# Designing an antibody Fv against an IS3 family transposase

The target is an IS3 family transposase from Actinomycetes, possibly a single domain of it.

Target sequence: MTSRFRFISTHRATFGVKRLCRILAVSRSGFHRWTAGEPARWARAADEDALAGQITQVHADSGGTYGSPRVTVELRAQGLRINRKRVERIMRQRDLVGSARHPLLVSESPVSPEMDD

Starting Fv, numbered sequentially along each chain: VH: DVQLQESGPSLVKPSQTLSLTCSVTGDSISRGYWSWIRKFPGNRLEYMGFVSTRGLTRYNPSLKSRISITRDTSKNQYYLDLNSVTTEDTATYYCANSQLDYWGQGTLVTVSA VL: DIVLTQSPATLSVTPGNSVSLSCRASQSISYSLHWYQQKSHESPRLLIKYARKSESGIPSRFSGSGSGTDFTLSINSVETEDFGMYFCQQSRRLPYTFGGGTKLEIK

Predicted complex (target, then binder):
Amino acid sequence: MTSRFRFISTHRATFGVKRLCRILAVSRSGFHRWTAGEPARWARAADEDALAGQITQVHADSGGTYGSPRVTVELRAQGLRINRKRVERIMRQRDLVGSARHPLLVSESPVSPEMDD
Amino acid sequence: DVQLQESGPSLVKPSQTLSLTCSVTGDSISRGYWSWIRKFPGNRLEYMGFVSTRGLTRYNPSLKSRISITRDTSKNQYYLDLNSVTTEDTATYYCANSQLDYWGQGTLVTVSA
Amino acid sequence: DIVLTQSPATLSVTPGNSVSLSCRASQSISYSLHWYQQKSHESPRLLIKYARKSESGIPSRFSGSGSGTDFTLSINSVETEDFGMYFCQQSRRLPYTFGGGTKLEIK
């Protein structure tokens, strides 16, 4: 759904919203509602980036050993109301992983996004 | 409100350790994390690393064997040590807060024989 | 590391005209892109956070746009105090990285 709306937004000046919505099988009202939601999507992304800073701090303070469950517990202890799945997603996106073994985690070895999966 | 100021020698010889101090006022270095950044001749900026709330560090992998960031919470100061410098470490060094919205004035360190 | 590529390297403009500065990321960074101005002998000054949010005290002629990999800093009606270096910086992944800069100079 979102990728179709993004395509319509990109090409609307050339082909028109009505035609693109018909071709992509989405409603015009759905597209306009999606477009009106851009400020809210930006606000959530900015909040998520701020949260990522707090996750980075907790992860660094663990010496890089905490995974998302432990990071979530620590953030909640600090007073944040936070979903564990959101913490897990941010840590995966930001390449912040935990390990059970200290010697391997103390290394600041390069970790590429492709290596996480 | 938050102010950061770098201090230290402006000239360091190759193979020596570059040592800088960042003095912070208007906030406690026990909150958040505190960064070092440098700008090379030619306007290339490099994020060097940070020290966290508990005094642990994260470094740019390009510097990992040579860099040390430490702190003294009683003086509200944190420090950069860069070992085994070469002329390629000549740069203006900045300290900054975690959000990189407050920066020190910068200090030029020249590495020359 | 995430590479930020700024273009052009130098942008010459007559005061009163408008310009756009480009920053492209080597991979998606969502809105985690920030813009700085640095004048001679000064430290970097944060202009725009999270691609689009102007910092307090920044003139309204500065605005940011984009998301993902393509970002733009726009300066409407450039003033003489606007000349200097402009850098983009990403906060999506450690280590944070900066673009190579765009020099804005008088035409």
């Amino acid at each position: 759904m979102t990728s179709r709306f993004r395509f319509i937004s990109t090409h609307r000046a050339t082909f028109g919203v009505k035609r693109l919505c018909r071709i992509l099988a989405v409603s015009r009202s759905g597209f306009h509602r999606w477009t009106a939601g851009e400020p809210a999507r930006w606000a959530r992304a900015a909040d998520e980036d701020a949260l990522a800073g707090q996750i980075t701090q907790v992860h660094a303070d663990s010496g890089g050993t905490y995974g998302s469950p432990r990071v979530t517990v620590e953030l909640r202890a600090q007073g944040l109301r936070i979903n564990r799945k959101r913490v897990e997603r941010i840590m995966r996106q930001r390449d912040l992983v935990g390990s059970a073994r200290h010697p391997l985690l103390v290394s600041e070895s390069p970790v590429s996004p492709e290596m996480d999966d | 409100d938050v102010q950061l100021q770098e201090s230290g020698p402006s000239l360091v010889k190759p193979s020596q350790t570059l040592s800088l101090t960042c003095s912070v006022t208007g906030d406690s270095i026990s909150r958040g994390y505190w960064s070092w950044i440098r700008k090379f001749p030619g306007n290339r900026l490099e994020y060097m690393g940070f020290v966290s709330t508990r005094g642990l560090t994260r470094y740019n992998p390009s510097l990992k064997s040579r860099i040390s960031i430490t702190r003294d919470t009683s003086k509200n100061q944190y420090y950069l040590d860069l070992n085994s410098v070469t002329t390629e470490d000549t740069a203006t060094y900045y300290c900054a807060n975690s959000q990189l919205d407050y920066w020190g004035q910068g200090t030029l360190v020249t590495v020359s024989a | 590391d995430i590479v930020l590529t700024q273009s052009p390297a130098t942008l010459s403009v007559t005061p009163g005209n408008s310009v756009s500065l480009s920053c492209r990321a080597s991979q998606s960074i969502s809105y985690s892109l920030h813009w700085y101005q640095q004048k001679s002998h000064e430290s970097p000054r944060l202009l725009i956070k999270y691609a689009r949010k102007s910092e307090s005290g920044i003139p309204s002629r500065f605005s940011g746009s984009g998301s993902g990999t393509d970002f733009t800093l726009s300066i409407n009606s450039v003033e003489t105090e606007d000349f200097g270096m402009y850098f983009c910086q990403q906060s999506r992944r450690l280590p944070y990285t900066f673009g190579g800069g765009t020099k804005l100079e008088i035409k």

All structures and effects on binding are computed estimates, untested by experiment.

## Heavy-chain CDR-H2 and light-chain CDR-L3

True or false: relative to the starting design, leucine in place of heavy-chain Phe50 would favor binding. False; it is predicted to disfavor binding. The phenylalanine ring rests against the target's helical Thr56 and Ala60, whereas the mutant has no reliable pose. Leucine is also hydrophobic, but may be too small to fill this space.

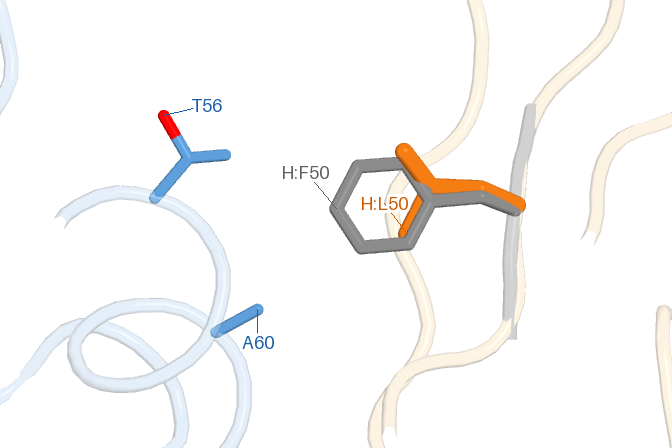
Leucine in place of heavy-chain Phe50, overlaid on the earlier pose near target Thr56 and Ala60, with the old side chain gray, the new one orange and target residues blue. Only one of the repeated predictions is pictured each time, with dashes for its possible hydrogen bonds; the description keeps to bonds found in a majority of the models.

What happens to affinity with phenylalanine in place of heavy-chain Leu56 and tyrosine in place of light-chain Arg92? Predicted affinity rises, making this the running best. Phe56 keeps leucine's contacts with target Ala60 and Asp61 and also reaches Gly63. Tyr92 gives up a hydrogen bond to target Gln93 but forms a backbone hydrogen bond with target Arg94, and no longer puts a positive charge beside it. Broader packing and reduced repulsion could both help, but the pose shifts and neither mutation is tested alone.

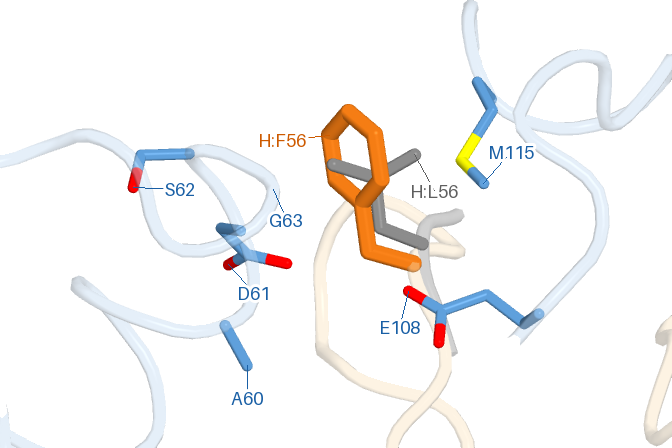
Phenylalanine in place of heavy-chain Leu56, near target Ala60, Asp61 and Gly63.

Would glycine in place of heavy-chain Arg54, with leucine in place of heavy-chain Phe56, disrupt binding? Yes, modeled binding is severely disrupted. No dependable pose remains. Arg54 lies against target Asp61 and forms a salt bridge with Glu74, neither of which glycine has a side chain to do. Leucine also removes the ring that reaches target Gly63, so either mutation could contribute.

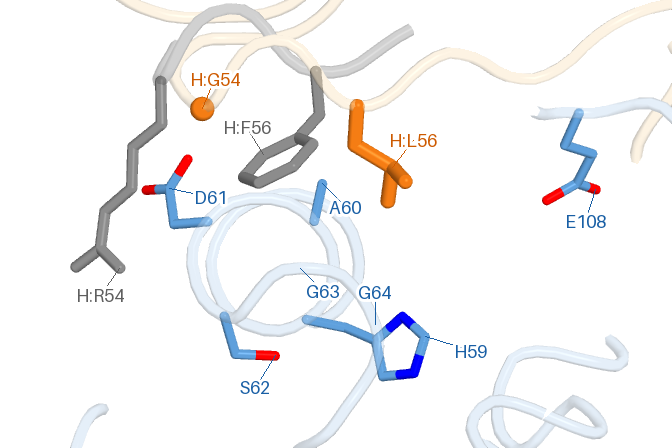
Glycine and leucine in place of heavy-chain Arg54 and Phe56, near target Ala60, Asp61 and Gly63.

## Light-chain CDR-L1 and heavy-chain CDR-H2

True or false: relative to the running best, aspartate in place of light-chain Ser30 would favor binding. True in the prediction, and the mutation is carried forward. Both side chains only graze target Ala45, so the contacts do not explain the gain.

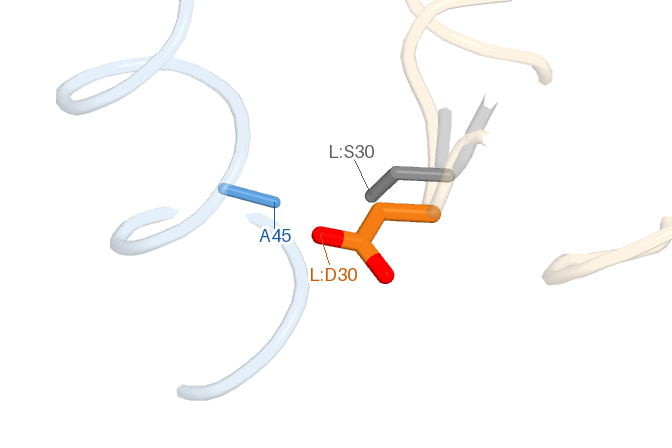
Aspartate in place of light-chain Ser30, beside target Ala45.

What happens to affinity with leucine in place of light-chain Tyr31? Computed affinity falls sharply. Tyrosine hydrogen-bonds to target Glu38 and lies against Trp42 and Ala45, while leucine merely brushes Asp49. The pose moves, and heavy-chain Phe50 and Phe56 each lose a contact. This stretch of target helix seems to need tyrosine's long ring and terminal hydroxyl.

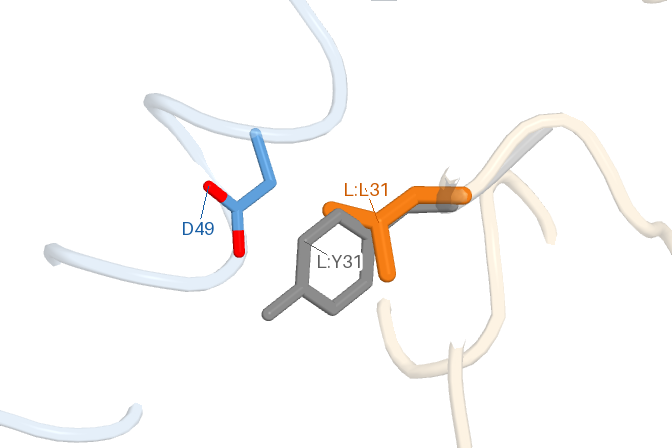
Leucine in place of light-chain Tyr31, near target Asp49, with the old binder overlaid on the new pose.

Would serine in place of heavy-chain Phe50, with leucine in place of light-chain Tyr31, disrupt binding? Yes, the predicted loss is large. The design has no reliable pose once it lacks both the ring on target Thr56 and Ala60 and the ring on Trp42 and Ala45. Leu31 is already costly alone, so serine's share is unknown.

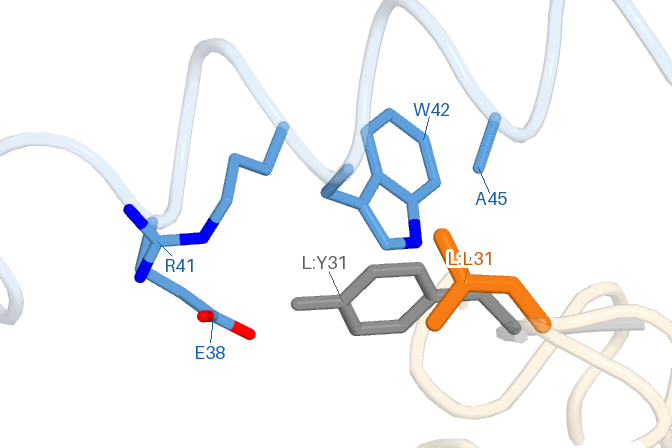
Leucine in place of light-chain Tyr31, overlaid on the earlier pose near target Glu38, Trp42 and Ala45.

True or false: tyrosine in place of heavy-chain Ser52 would favor binding. False; it is expected to disfavor binding strongly. Serine hydrogen-bonds to target Asp61, but the tyrosine design finds no convincing pose. Although both carry a hydroxyl, the ring probably does not fit so close to the target helix.

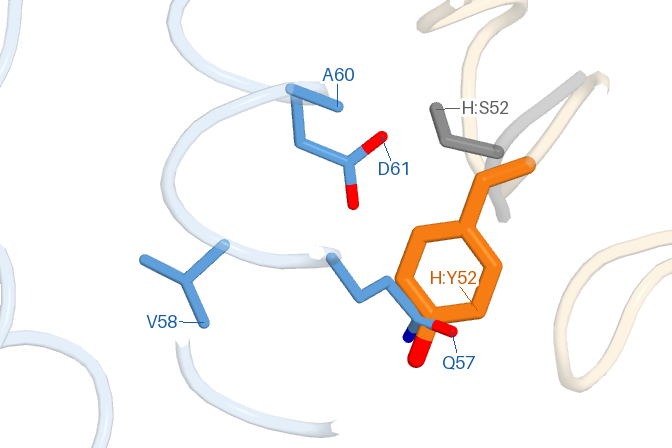
Tyrosine in place of heavy-chain Ser52, overlaid on the earlier pose near target Gln57, Ala60 and Asp61.

What happens to affinity with histidine in place of both heavy-chain Ser52 and light-chain Tyr31? Predicted affinity drops steeply. The original residues hydrogen-bond to target Asp61 and Glu38, respectively, and the mutant has no trustworthy pose. Histidine may be too bulky at 52 and too short at 31, though these effects cannot be separated.

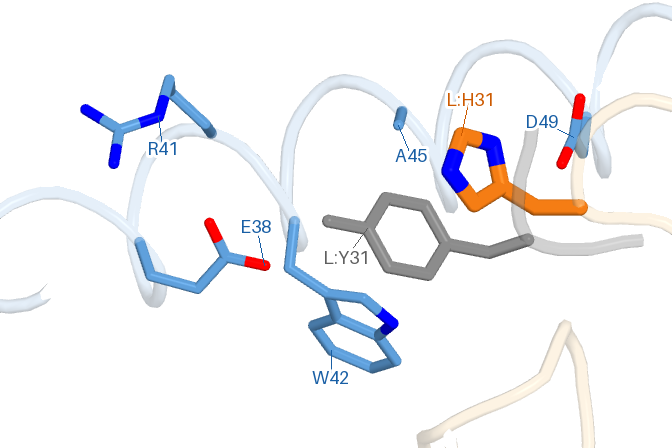
Histidine in place of light-chain Tyr31, near target Glu38, Trp42 and Ala45.

## Heavy-chain loops and light-chain position 92

Would leucine in place of heavy-chain Thr53, with histidine in place of light-chain Tyr92, disrupt binding? Yes, modeled binding suffers greatly. Leu53 touches target Gln57 and Asp61 but cannot make threonine's hydrogen bond to Gln57. His92 has a backbone hydrogen bond with target Arg94 where tyrosine packs against it. Losing either interaction could matter, and new polar contacts elsewhere do not compensate.

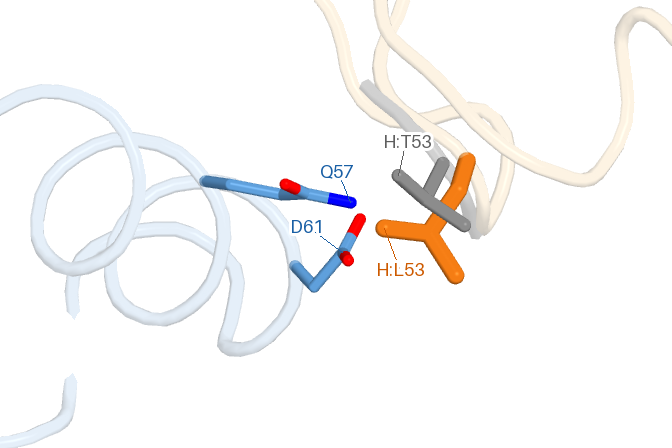
Leucine in place of heavy-chain Thr53, near target Gln57 and Asp61.

True or false: tryptophan in place of heavy-chain Tyr59 would favor binding. False; predicted binding is about the same, and the running best stays. Tyrosine has no consistent contact with the target, while tryptophan reaches Val106. This added contact, outside the main site, apparently contributes little.

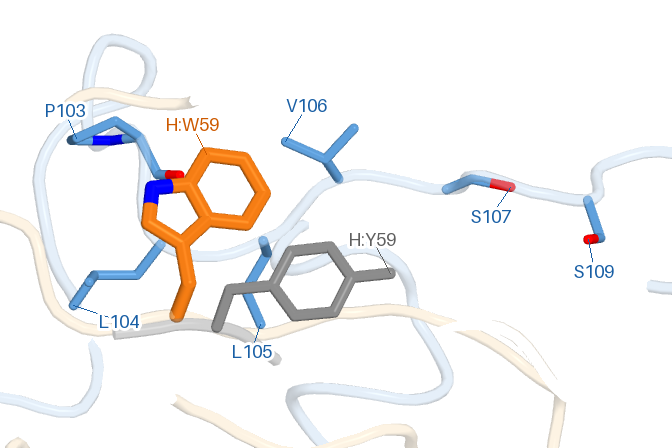
Tryptophan in place of heavy-chain Tyr59, near target Leu105, Val106 and Ser107.

What happens to affinity with arginine in place of heavy-chain Tyr33 and proline in place of light-chain Tyr92? Computed affinity falls. Tyr33 rests on target Gln57, whereas arginine touches Thr56 and hydrogen-bonds to the backbone of Gly53. Pro92 still meets target Arg94, but neighboring light-chain Arg93 loses contact with target Asp95. Proline may distort that loop, although either mutation could be responsible.

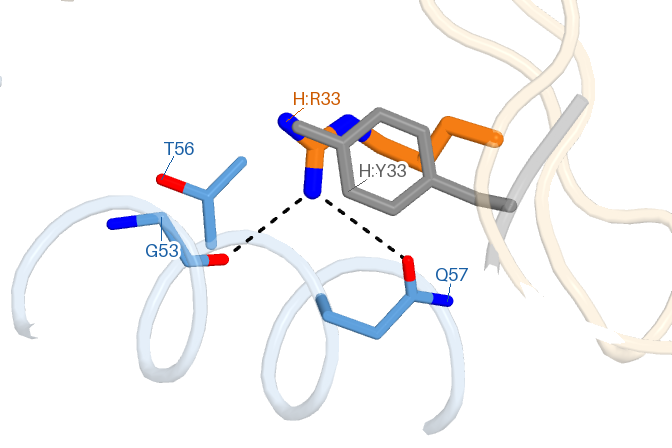
Arginine in place of heavy-chain Tyr33, near target Gly53, Thr56 and Gln57.

Would threonine in place of heavy-chain Phe50 disrupt binding? Yes, it is predicted to disrupt binding badly. Threonine keeps neither of the ring's contacts with target Thr56 and Ala60. The pose shifts, and heavy-chain Thr53 trades its hydrogen bond to target Gln57 for one to Asp61. A short polar side chain seems unable to seat the loop in the same way.

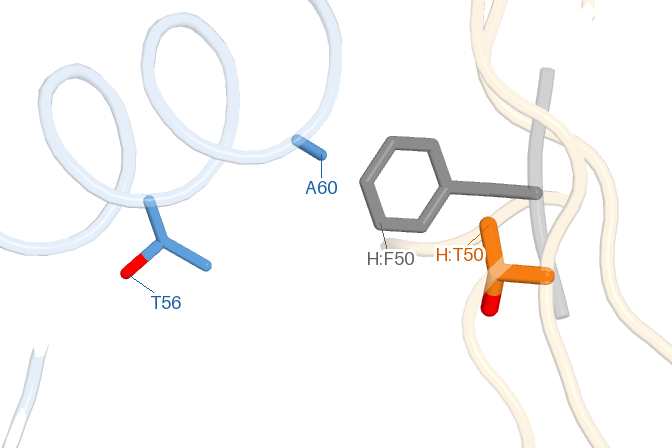
Threonine in place of heavy-chain Phe50, near target Thr56 and Ala60.

True or false: leucine in place of heavy-chain Phe50, now introduced into the running best, would favor binding. False; it again lowers predicted binding. This time there is a pose, in which leucine makes no lasting contact with the target, and heavy-chain Tyr33 leaves target Gln57. Leucine costs less than threonine, suggesting that hydrophobic bulk helps but the full ring serves better.

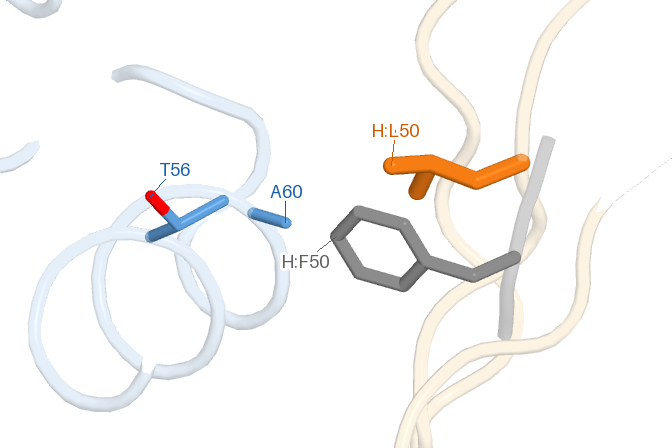
Leucine in place of heavy-chain Phe50, near target Thr56 and Ala60.

## The light-chain loops along the target helix

What happens to affinity with valine in place of light-chain Ser32? Predicted affinity rises, and this design becomes the running best. Serine hydrogen-bonds to target Asp49, while valine packs against it. Light-chain Ser91 also loses its bond to Asp49, and heavy-chain Phe50 and Phe56 each lose a contact. Valine may fill the space better, but the contacts alone do not account for the improvement.

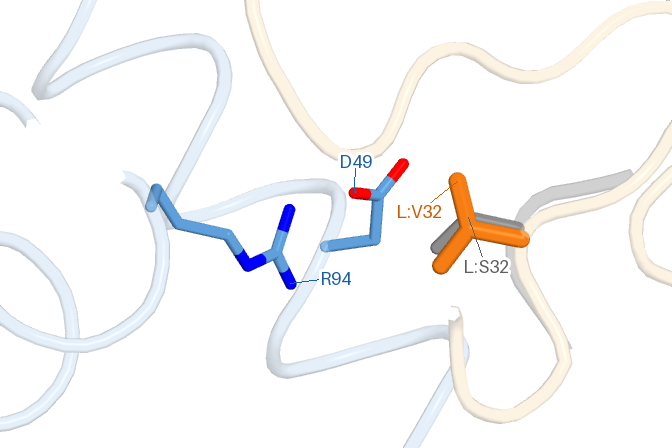
Valine in place of light-chain Ser32, near target Asp49 and Arg94.

Would tryptophan in place of light-chain Lys53 disrupt binding? Yes, the computed penalty is large. Both side chains lie against target Trp42, but the pose changes. A slim, flexible lysine may fit beside that ring where a second rigid ring forces the partners to move.

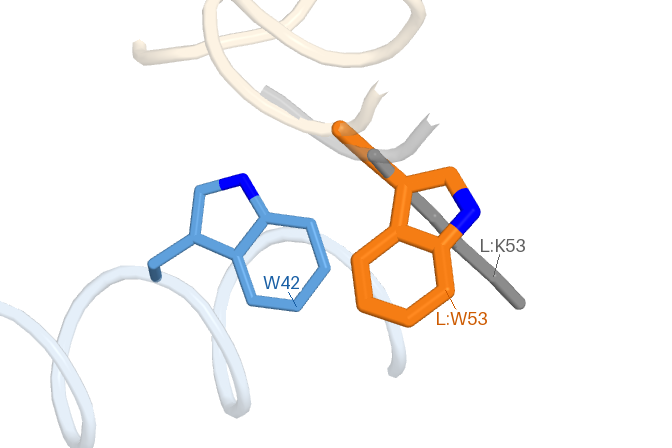
Tryptophan in place of light-chain Lys53, beside target Trp42.

True or false: lysine in place of light-chain Ser91 would favor binding. False; modeled binding is essentially unchanged, and the mutation is not kept. Despite a shift in pose, lysine only skims target Asp49 and Arg94, as serine does. Its positive charge forms no salt bridge with the aspartate.

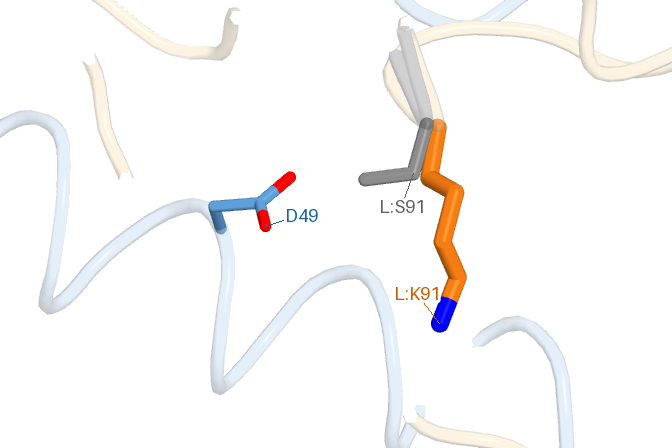
Lysine in place of light-chain Ser91, near target Asp49.

## Heavy-chain CDR-H2 at the target's Asp61

What happens to affinity with glycine in place of heavy-chain Arg54 as the only mutation? Predicted affinity falls a long way. The backbone hydrogen bond with target Asp61 survives, but arginine's packing against Asp61 and Asp116 disappears and the pose shifts. A long, positive side chain probably suits these acidic neighbors, and glycine may also loosen the loop. This mutation could alone explain the earlier loss when it was paired with Leu56.

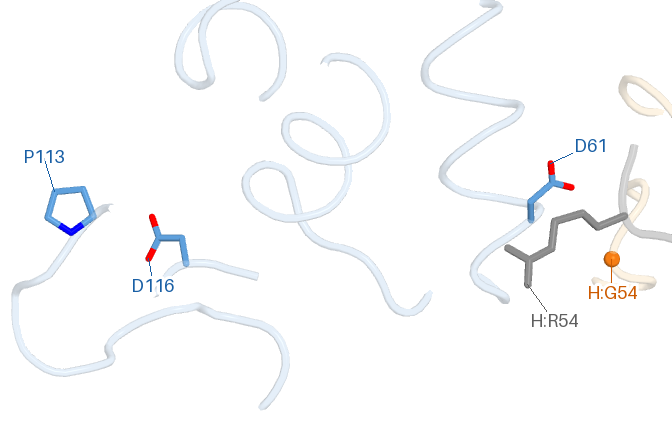
Glycine in place of heavy-chain Arg54, near target Asp61, Pro113 and Asp116.

Would aspartate in place of heavy-chain Ser52 disrupt binding? Yes, severe disruption is predicted. Serine sits against target Ala60 and hydrogen-bonds to Asp61, while the mutant has no reliable pose. Like tyrosine and histidine, aspartate may be too large here, and it also brings a negative charge toward Asp61.

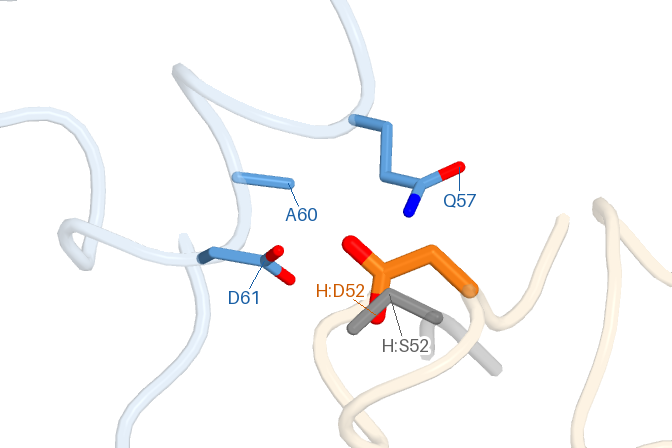
Aspartate in place of heavy-chain Ser52, near target Gln57, Ala60 and Asp61.

## What the predictions favor

The best design overall carries phenylalanine in place of heavy-chain Leu56 and, in the light chain, aspartate in place of Ser30, valine in place of Ser32 and tyrosine in place of Arg92. Its predicted binding is far better than that of the start, with moderate confidence in the modeled interface.

Final Fv: VH: DVQLQESGPSLVKPSQTLSLTCSVTGDSISRGYWSWIRKFPGNRLEYMGFVSTRGFTRYNPSLKSRISITRDTSKNQYYLDLNSVTTEDTATYYCANSQLDYWGQGTLVTVSA VL: DIVLTQSPATLSVTPGNSVSLSCRASQSIDYVLHWYQQKSHESPRLLIKYARKSESGIPSRFSGSGSGTDFTLSINSVETEDFGMYFCQQSYRLPYTFGGGTKLEIK

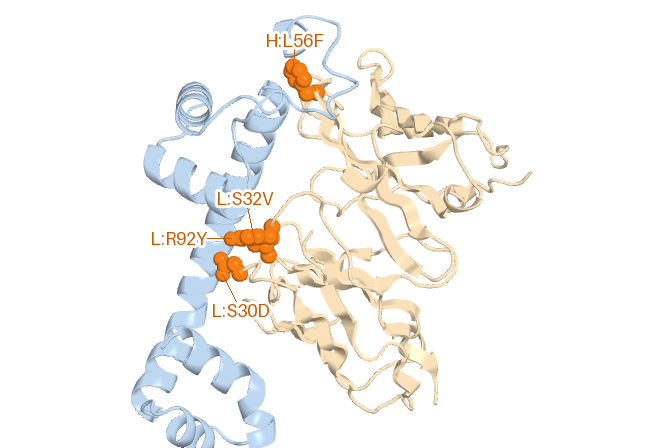
The whole final complex, with the target pale blue, the binder pale orange and the side chains that differ from the start as orange spheres.

Around the target's Gln57, Ala60 and Asp61, the predictions favor a heavy chain with an aromatic ring at 50, a small hydroxyl at 52 and a long, positive arginine at 54. Thr53 and Phe56 also belong to the best design, although their mutations come only in pairs.

Along the target's Glu38, Trp42, Ala45 and Asp49, they favor light-chain tyrosine at 31, a compact hydrophobic valine at 32 and a slender lysine at 53. Light-chain Tyr50 and Arg52 also contact this helix but are never varied. Aspartate is preferred at light-chain 30 for no evident reason, and an uncharged ring at light-chain 92 appears to suit target Arg94.

The predictions argue against shrinking heavy-chain Phe50, heavy-chain Arg54 or light-chain Tyr31, putting bulk or negative charge at heavy-chain 52, and crowding target Trp42 with tryptophan at light-chain 53. The larger side chains tried at heavy-chain 59 and light-chain 91 bring no predicted benefit.